# Nanobody substitutions against an ASCH domain-containing protein

The target is an ASCH domain-containing protein from Aciduliprofundum.

Target sequence: MTRYLNFSEDFMEKIKRGEKRATLRLGVKDYKVGEEVAIRCGDKIIGKAVIKSVNYKKFKELSQEDIILDGYKKKDELKSALEKFYGKFSEDNIFTQIIFELSEVH

Starting nanobody, numbered sequentially rather than by an antibody scheme: QVQLVESGGGLVQAGGSLRLSCAASGSTISDYVMGWYRQAPGKQRDFLAVIAPSGYAVYADSVKGRFTISRDNAKNTAYLQMNSLKVEDTAVYYCAALDLNGGGKRYWGQGTQVTVSS

In silico complex, binder last:
Amino acid sequence: MTRYLNFSEDFMEKIKRGEKRATLRLGVKDYKVGEEVAIRCGDKIIGKAVIKSVNYKKFKELSQEDIILDGYKKKDELKSALEKFYGKFSEDNIFTQIIFELSEVH
Amino acid sequence: QVQLVESGGGLVQAGGSLRLSCAASGSTISDYVMGWYRQAPGKQRDFLAVIAPSGYAVYADSVKGRFTISRDNAKNTAYLQMNSLKVEDTAVYYCAALDLNGGGKRYWGQGTQVTVSS
Repeated sequence: MTRYLNFSEDFMEKIKRGEKRATLRLGVKDYKVGEEVAIRCGDKIIGKAVIKSVNYKKFKELSQEDIILDGYKKKDELKSALEKFYGKFSEDNIFTQIIFELSEVH
Repeated sequence: QVQLVESGGGLVQAGGSLRLSCAASGSTISDYVMGWYRQAPGKQRDFLAVIAPSGYAVYADSVKGRFTISRDNAKNTAYLQMNSLKVEDTAVYYCAALDLNGGGKRYWGQGTQVTVSS
């Protein structure tokens, strides 16, 4: 039984090019390293990925390396994008960082 | 575990250039986001540049157009080309690596001194 990892359609090309290798989900999520997931962007399943790392970080703890891995240039851009999904949140809010690697592309 | 060793620092006149190297061992850098930072005495460590495994790079505004980050996965090395150096670029320069497969841990080198004289 394959879980989905859902993204807006806007991320499709970044994910396919390997520019976006991570996603931040508000709270503590129970993804497992080694788990295979289907990647869905908008209405399209674009492939499958293997989860390489699952990390719990406060928003304030994110490094520039975390930000670029998530497909953004600056922390403010990432914060704005997350606020569109979750509304306002504290710098102390915990996110689950899911690092993934595409294993199949459709 | 990756170990990082920076080299290429030294004394250079203002307007000059230096190329810093960050040689990695213990792991291939193909699994890492590589970065460069610097720290002047009494200041916080400042972000300069990062480069993803894909080659996509982001720069701090203060160095954009003067500094170029690159990576050579075959040599297991990341680089920082620094041009048009200014006295205010004087600092200890640090390489960083974020493991895509590890628990979100960044690794640091010991640093290399860059001194820009007027």

All structures and binding outcomes here are computed predictions, not laboratory measurements.

## 1. What does G103N do in CDR3?

In the starting design, our first baseline, Gly103 only grazes the target's strand residues Ser53 and Asn55. With asparagine there, predicted affinity increases greatly, and G103N joins the baseline.

Asn103 merely brushes target Asn55, so contacts do not explain the gain. Replacing a flexible glycine may help settle the loop.

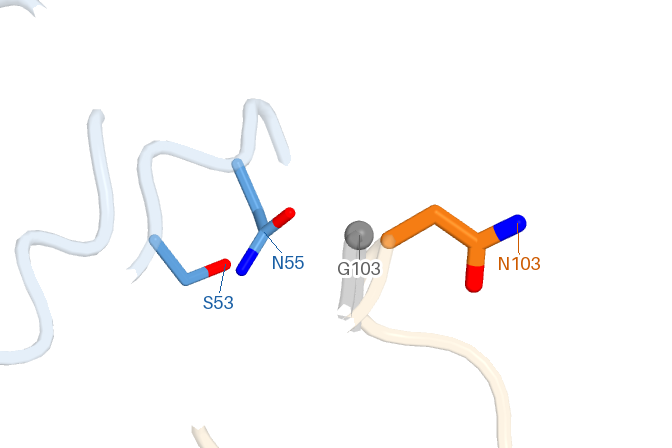
G103N beside target Ser53 and Asn55, with the old side chain gray, the new one orange and target residues blue. Here and below, any dashes link polar atoms that lie close in one sampled model; the description keeps to bonds found in a majority of the models.

## 2. How do V58T, L100V and N101S fare together?

Val58 in CDR2 rests against target Ile68 and Lys73. In CDR3, Leu100 lies on target Leu69 and Ile99, while Asn101 skims target Lys52. The combination ranks higher and becomes the baseline.

Thr58 keeps the same partners, and Ser101 touches the target only lightly. Val100 retains the hydrophobic contacts, reaches target Lys52 and hydrogen-bonds through its backbone to target Ser53, a bond Gly102 gives up. Binder Asp31 gains a salt bridge to target Arg21, and binder Ala52 meets Ile68. The loops may sit more snugly, but no single substitution can take the credit.

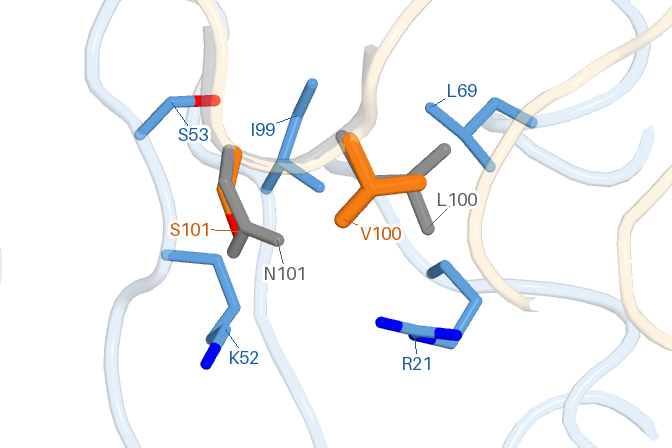
L100V and N101S with target Arg21, Lys52, Ser53, Leu69 and Ile99.

## 3. What follows from D31E with A57W?

Asp31 in CDR1 pairs with target Arg21, close to the like charge of target Glu101. Ala57 in CDR2 has only glancing contact with Ile68. The pair is predicted to be harmless but no real help, so the baseline stands.

Glu31 keeps both the salt bridge and the unfavorable neighbor, suggesting that either acid can serve. Trp57 forms a backbone hydrogen bond to target Lys73, and binder Tyr56 reaches target Gly71, without net benefit.

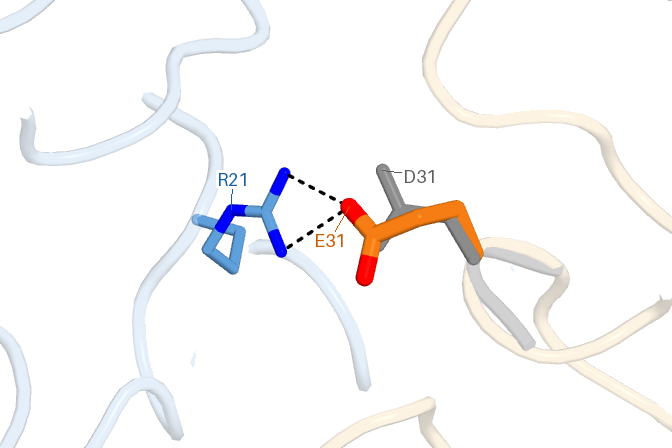
D31E next to target Arg21.

## 4. How does CDR3 respond to V100M and G104Q?

Val100 nestles against target Lys52, Leu69 and Ile99, with its backbone bonded to Ser53. The backbone of Gly104 hydrogen-bonds to target Lys57. The variant ranks far lower and is set aside.

The nanobody can no longer be placed reliably, so there are no new contacts to read. Both side chains grow, and either could crowd the loop against the target's strands.

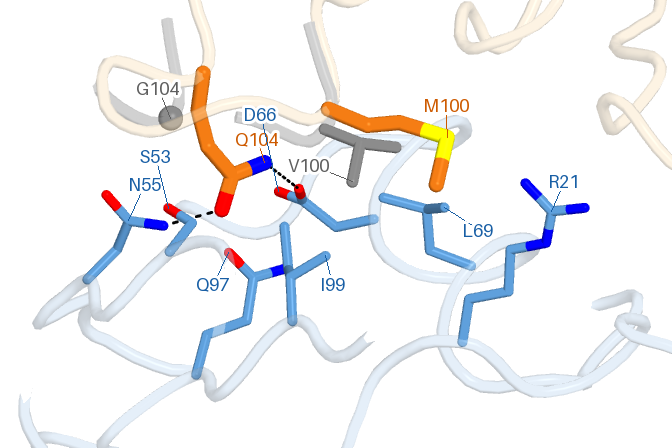
V100M and G104Q near target residues including Ser53, Asn55, Leu69 and Ile99.

## 5. What about A57S, V100Q and G104L?

Binder Ala57 grazes Ile68, Val100 covers the Leu69 and Ile99 patch, and Gly104 bonds to target Lys57. Predicted affinity decreases sharply, leaving the baseline in place.

No dependable binding geometry emerges. A polar amide is a plausible mismatch for the greasy patch, and leucine adds bulk where the backbone approaches the target, but this trial cannot separate the causes.

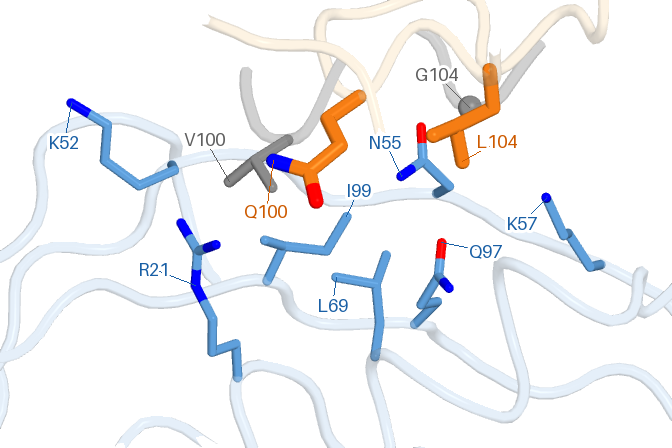
V100Q and G104L near target residues including Lys57, Leu69 and Ile99.

## 6. What happens with V100L?

This substitution restores the starting residue where Val100 touches target Lys52, Ser53, Leu69 and Ile99. The design ranks much worse, and valine stays.

Its placement on the target becomes uncertain. That is surprising, since leucine occupied this patch in earlier baselines. The fit at position 100 seems to depend on the rest of the binder.

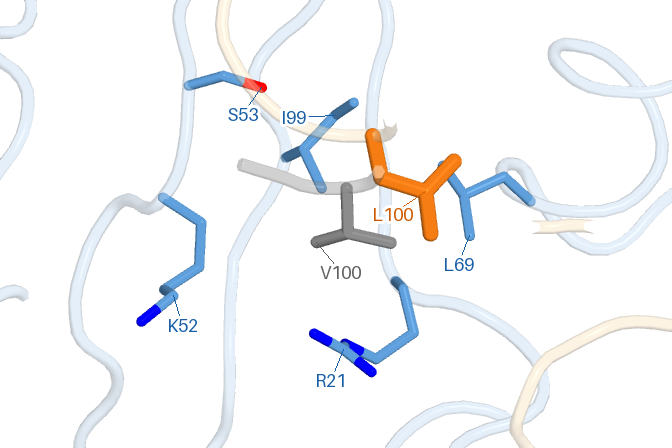
V100L laid onto the baseline pose, with target Arg21, Lys52, Ser53, Leu69 and Ile99.

## 7. What is the effect of A57T with R106H?

Binder Ala57 hardly meets Ile68, whereas Arg106 in CDR3 lies against target Ser63 and Glu65 and forms a salt bridge with the latter. The pair is predicted to be very harmful and is dropped.

The model finds no convincing arrangement. Histidine is shorter than arginine and mostly neutral, so loss of the salt bridge is a likely cause, although A57T may contribute.

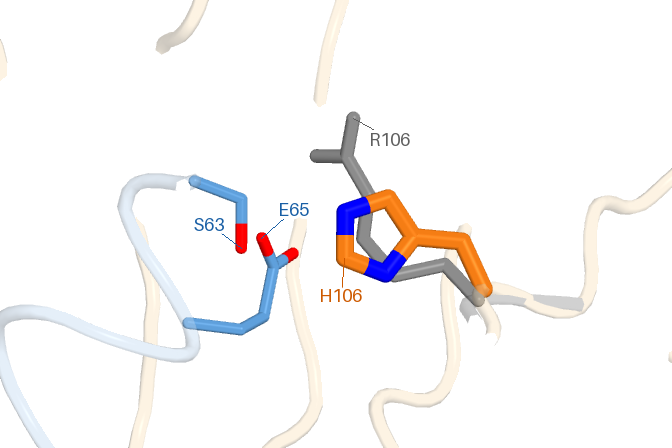
R106H laid onto the baseline pose, with target Ser63 and Glu65.

## 8. How does V33I play out in CDR1?

Val33 sits against Glu65 and Leu69 on a target helix. With isoleucine, the modelled interface deteriorates severely, so Val33 remains.

No trustworthy complex is predicted. Isoleucine keeps the hydrophobic, branched character and adds just one carbon, which suggests there is little spare room against the helix.

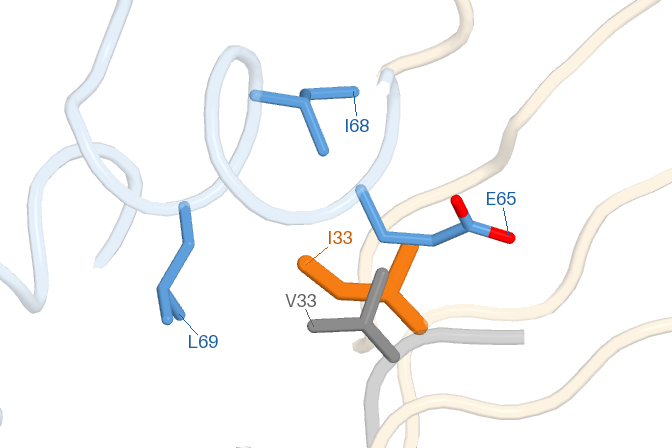
V33I beside target Glu65, Ile68 and Leu69.

## 9. Where do V100D and G104L lead?

Val100 supplies nonpolar contact with target Leu69 and Ile99, and Gly104 offers its backbone to target Lys57. This pair ranks far below the baseline and is not kept.

The binding mode is unresolved. Burying an aspartate against hydrophobic residues would be costly, though Leu104 could also be responsible.

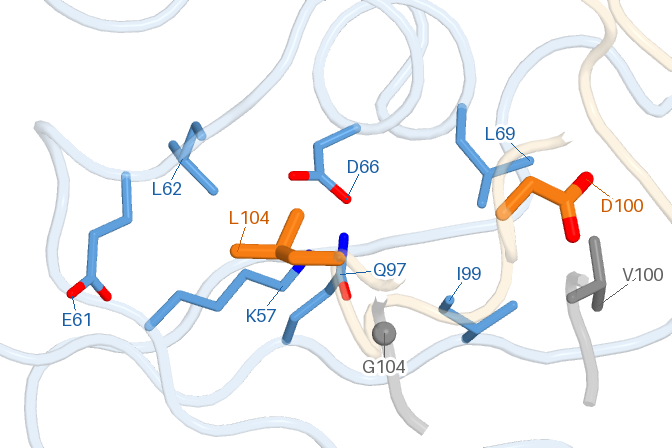
V100D and G104L laid onto the baseline pose, near target residues including Lys57, Asp66, Leu69 and Ile99.

## 10. What does V100W change?

Tryptophan brings a large aromatic ring to the spot where Val100 meets target Lys52, Leu69 and Ile99. Predicted affinity decreases steeply, and the baseline is unchanged.

The nanobody has no well-defined position on the target. The ring is probably too bulky, so hydrophobicity alone appears insufficient here.

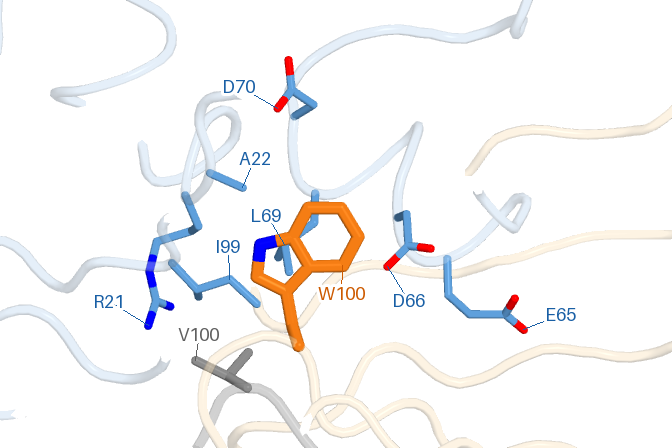
V100W laid onto the baseline pose, near target residues including Arg21, Leu69 and Ile99.

## 11. How do the reversions T58V and N103G compare?

Thr58 leans on target Ile68 and Lys73, and Asn103 lightly touches target Asn55. Restoring both starting residues ranks much lower, so neither reversion is adopted.

Val58 keeps the same partners, and Gly103 skims Ser53 and Asn55. However, Val100 loses target Lys52 and Ile99, and Gly104 loses its bond to target Lys57. Together with trial 1, this suggests that Asn103 helps hold its CDR3 neighbors in place.

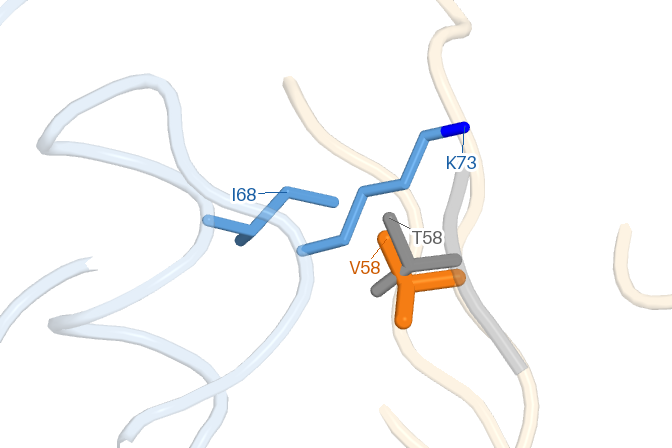
T58V with target Ile68 and Lys73.

## 12. What comes of D31Y?

Asp31 is attracted by target Arg21 but also lies near target Glu101, and tyrosine removes its charge. The substitution is predicted to be strongly harmful, so aspartate is retained.

Tyr31 finds no lasting partner. Binder Pro53 now touches Arg21, while Val100 loses target Lys52 and cedes the Ser53 backbone bond to Gly102. The salt bridge appears to be worth more than relief from the nearby like charge.

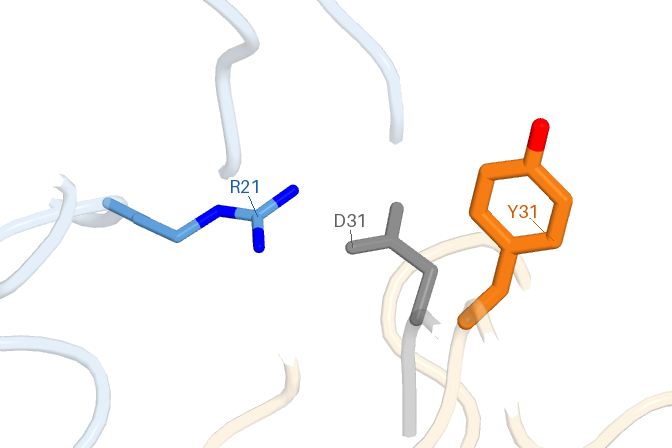
D31Y next to target Arg21.

## 13. What does G104T do?

Gly104 hydrogen-bonds to target Lys57 through its backbone. Threonine ranks far worse and is not carried forward.

The complex cannot be modelled with confidence. Because this substitution stands alone, it points directly to position 104. Glycine may allow a close approach or a backbone bend that larger residues cannot, which also fits the glutamine and leucine variants.

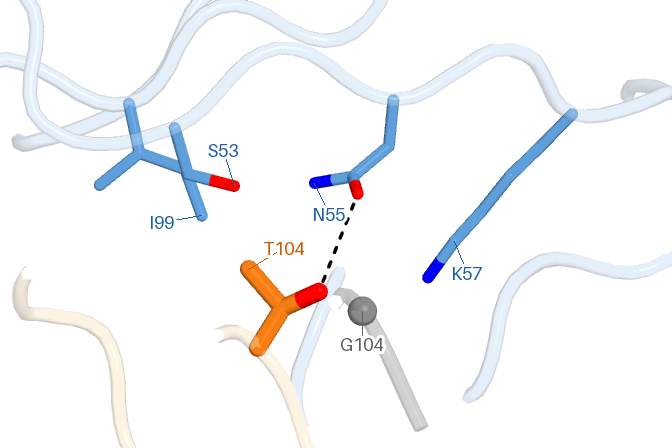
G104T with target Ser53, Asn55, Lys57 and Ile99.

## 14. How do A52L and V100L fare together?

Binder Ala52 in CDR2 touches Ile68, while Val100 contacts target Lys52, Ser53, Leu69 and Ile99. The modelled interface improves, and both substitutions enter the baseline.

Leu52 spans target Glu19, Ile68 and Leu69. Leu100 keeps the Ser53 backbone bond and the Leu69 and Ile99 contacts. Target Lys52 no longer rests against position 100, but gains a salt bridge from Asp31 and a hydrogen bond from Ser101. Binder Ser54 reaches target Gly18, while Tyr56 lets go of Lys73.

V100L alone ranks far lower in trial 6, so A52L makes the difference between those variants. Fuller coverage of the helix probably stabilizes an arrangement that accommodates Leu100.

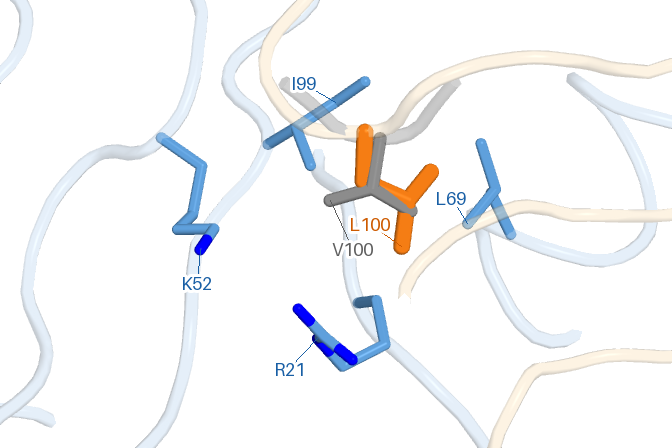
V100L with target Arg21, Lys52, Leu69 and Ile99.

## 15. What is the effect of G102N?

Gly102 in CDR3 makes only faint contact with target Ser53 and Asn55. With asparagine, predicted affinity decreases markedly, so glycine stays.

Asn102 has no consistent target partner. Gly104 loses its backbone bonds to target Asn55 and Lys57, and Arg106 leaves Ser63. Gly102 probably permits the turn that positions these residues. The same substitution helps one position along, so each glycine needs judging separately.

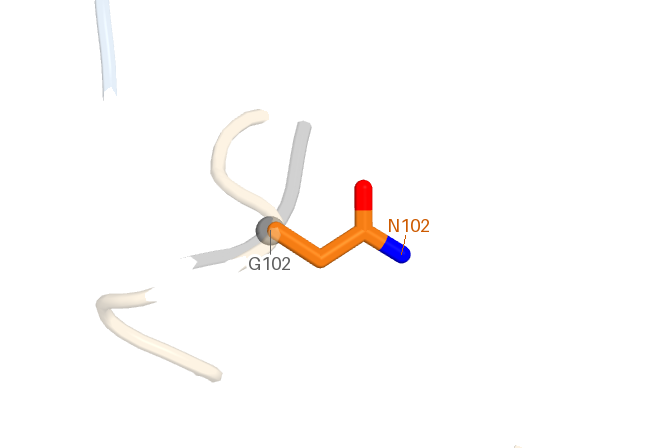
G102N, with no target residue close enough to be drawn.

## 16. How does S101I fare?

Binder Ser101 in CDR3 hydrogen-bonds to target Lys52. The isoleucine variant ranks much lower, and the baseline holds.

Ile101 lies against the lysine but has no hydroxyl to bond with it. Asp31 loses its salt bridges to target Arg21 and Lys52 and is no longer near Glu101. New contacts from Leu98 to target Asp66 and from the Gly102 backbone to Ser53 do not compensate. The small serine seems to support a polar network linking both loops to the target.

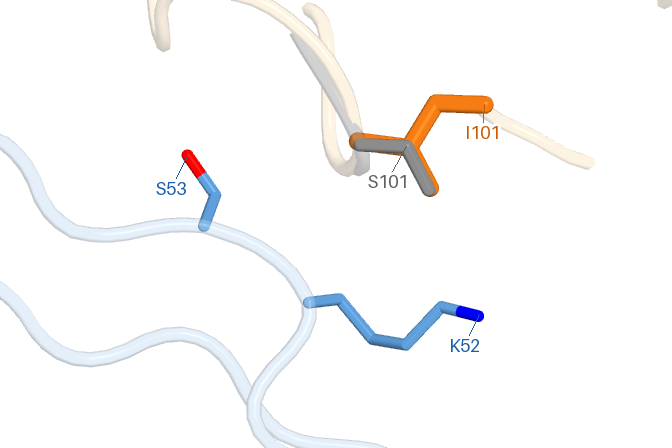
S101I beside target Lys52 and Ser53.

## 17. What follows from Y56G with L98F?

Tyr56 in CDR2 covers target Glu19 and Ile68, and Leu98 in CDR3 rests on Glu65. The modelled interface deteriorates badly, and the pair is discarded.

No reliable placement is found. Glycine removes a broad contact surface, while phenylalanine may crowd the helix, and either could explain the result.

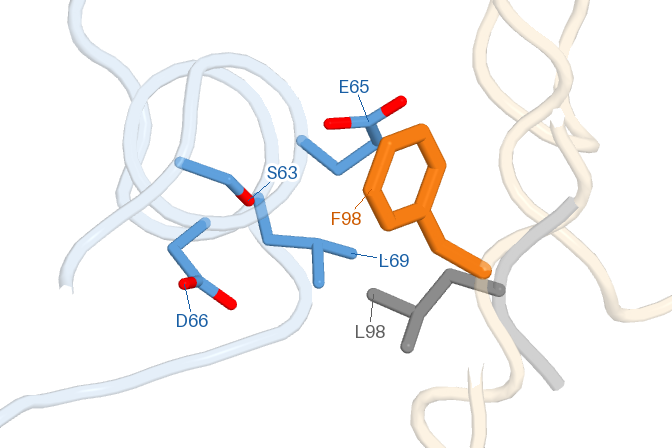
L98F laid onto the baseline pose, with target Ser63, Glu65, Asp66 and Leu69.

## 18. What happens with Y56L, T58A and L100P?

Tyr56 contacts target Glu19 and Ile68, and Thr58 contacts Ile68 and Lys73. Leu100 lies on Leu69 and Ile99 and bonds to Ser53. The combination ranks far worse and is left behind.

The nanobody shifts on the target. Leu56 has no stable contact, Ala58 just reaches Ile68, and Pro100 only grazes target Lys52 and Ser53. Asp31 loses its bridge to that lysine, and Val33 leaves Leu69. Smaller CDR2 side chains and proline's constrained backbone could all contribute.

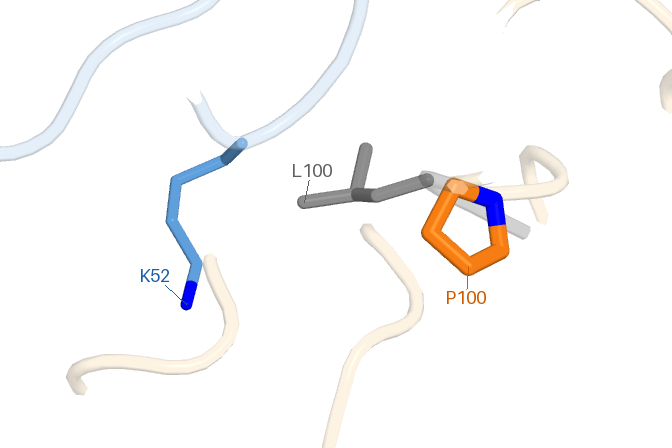
L100P near target Lys52, with the baseline binder laid onto the variant's pose.

## 19. What do L52T and L100F do?

Binder Leu52 covers target Glu19, Ile68 and Leu69, while Leu100 meets Ser53, Leu69 and Ile99. These substitutions are predicted to be highly harmful, so both leucines remain.

The model cannot settle on a credible complex. Threonine offers less nonpolar surface, and phenylalanine may be too bulky, echoing tryptophan in trial 10. Their separate effects are unknown.

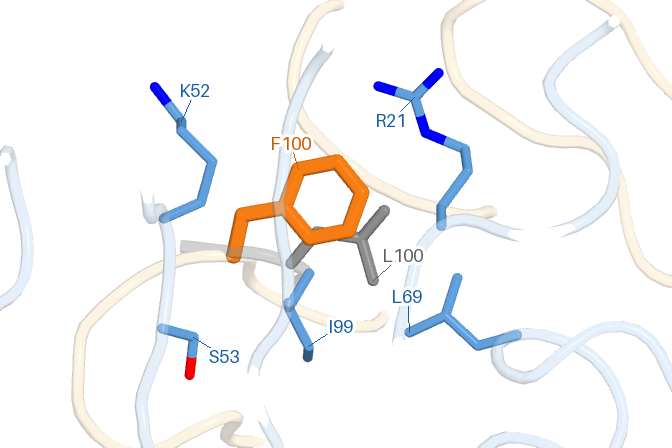
L100F with target Arg21, Lys52, Ser53, Leu69 and Ile99.

## The final design and what the target wants

The best design comes from trial 14 and carries A52L, V58T, N101S and G103N, with position 100 back at leucine. It ranks far higher than the start, and its interface is predicted with confidence.

Final sequence: QVQLVESGGGLVQAGGSLRLSCAASGSTISDYVMGWYRQAPGKQRDFLAVILPSGYATYADSVKGRFTISRDNAKNTAYLQMNSLKVEDTAVYYCAALDLSGNGKRYWGQGTQVTVSS

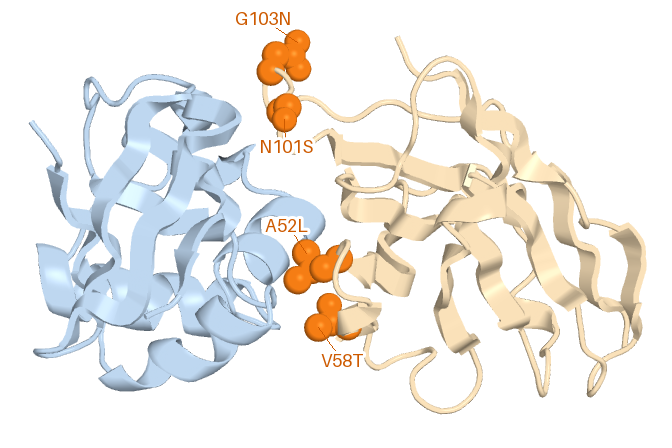
The final complex, with the target pale blue, the binder pale orange and side chains that differ from the start as orange spheres.

The predictions favor closely fitted hydrophobic side chains over target Ile68, Leu69 and Ile99: valine at binder position 33 and leucine at 52 and 100. Position 100 depends on context, preferring valine when position 52 is alanine in the trial 2 baseline. Tyr56 and Thr58 complete the cover of Ile68.

Around this patch, the predictions favor complementary polar groups. An acid at binder position 31 pairs with target Arg21, Asp31 and Ser101 share target Lys52, and Arg106 pairs with Glu65. Framework residues also take part, though no trial varies them: Tyr37 bonds to Glu65, Phe47 rests on Gln64, and Asp61 pairs with Lys74.

Along the target's strands, CDR3 is predicted to do best with Gly102, Asn103 and Gly104, bonding through its backbone to Ser53, Asn55 and Lys57. The models argue against extra bulk at binder position 33, large rings at 100, side chains at 102 or 104, and trading the polar residues at 31 and 101 for bulky, less polar ones.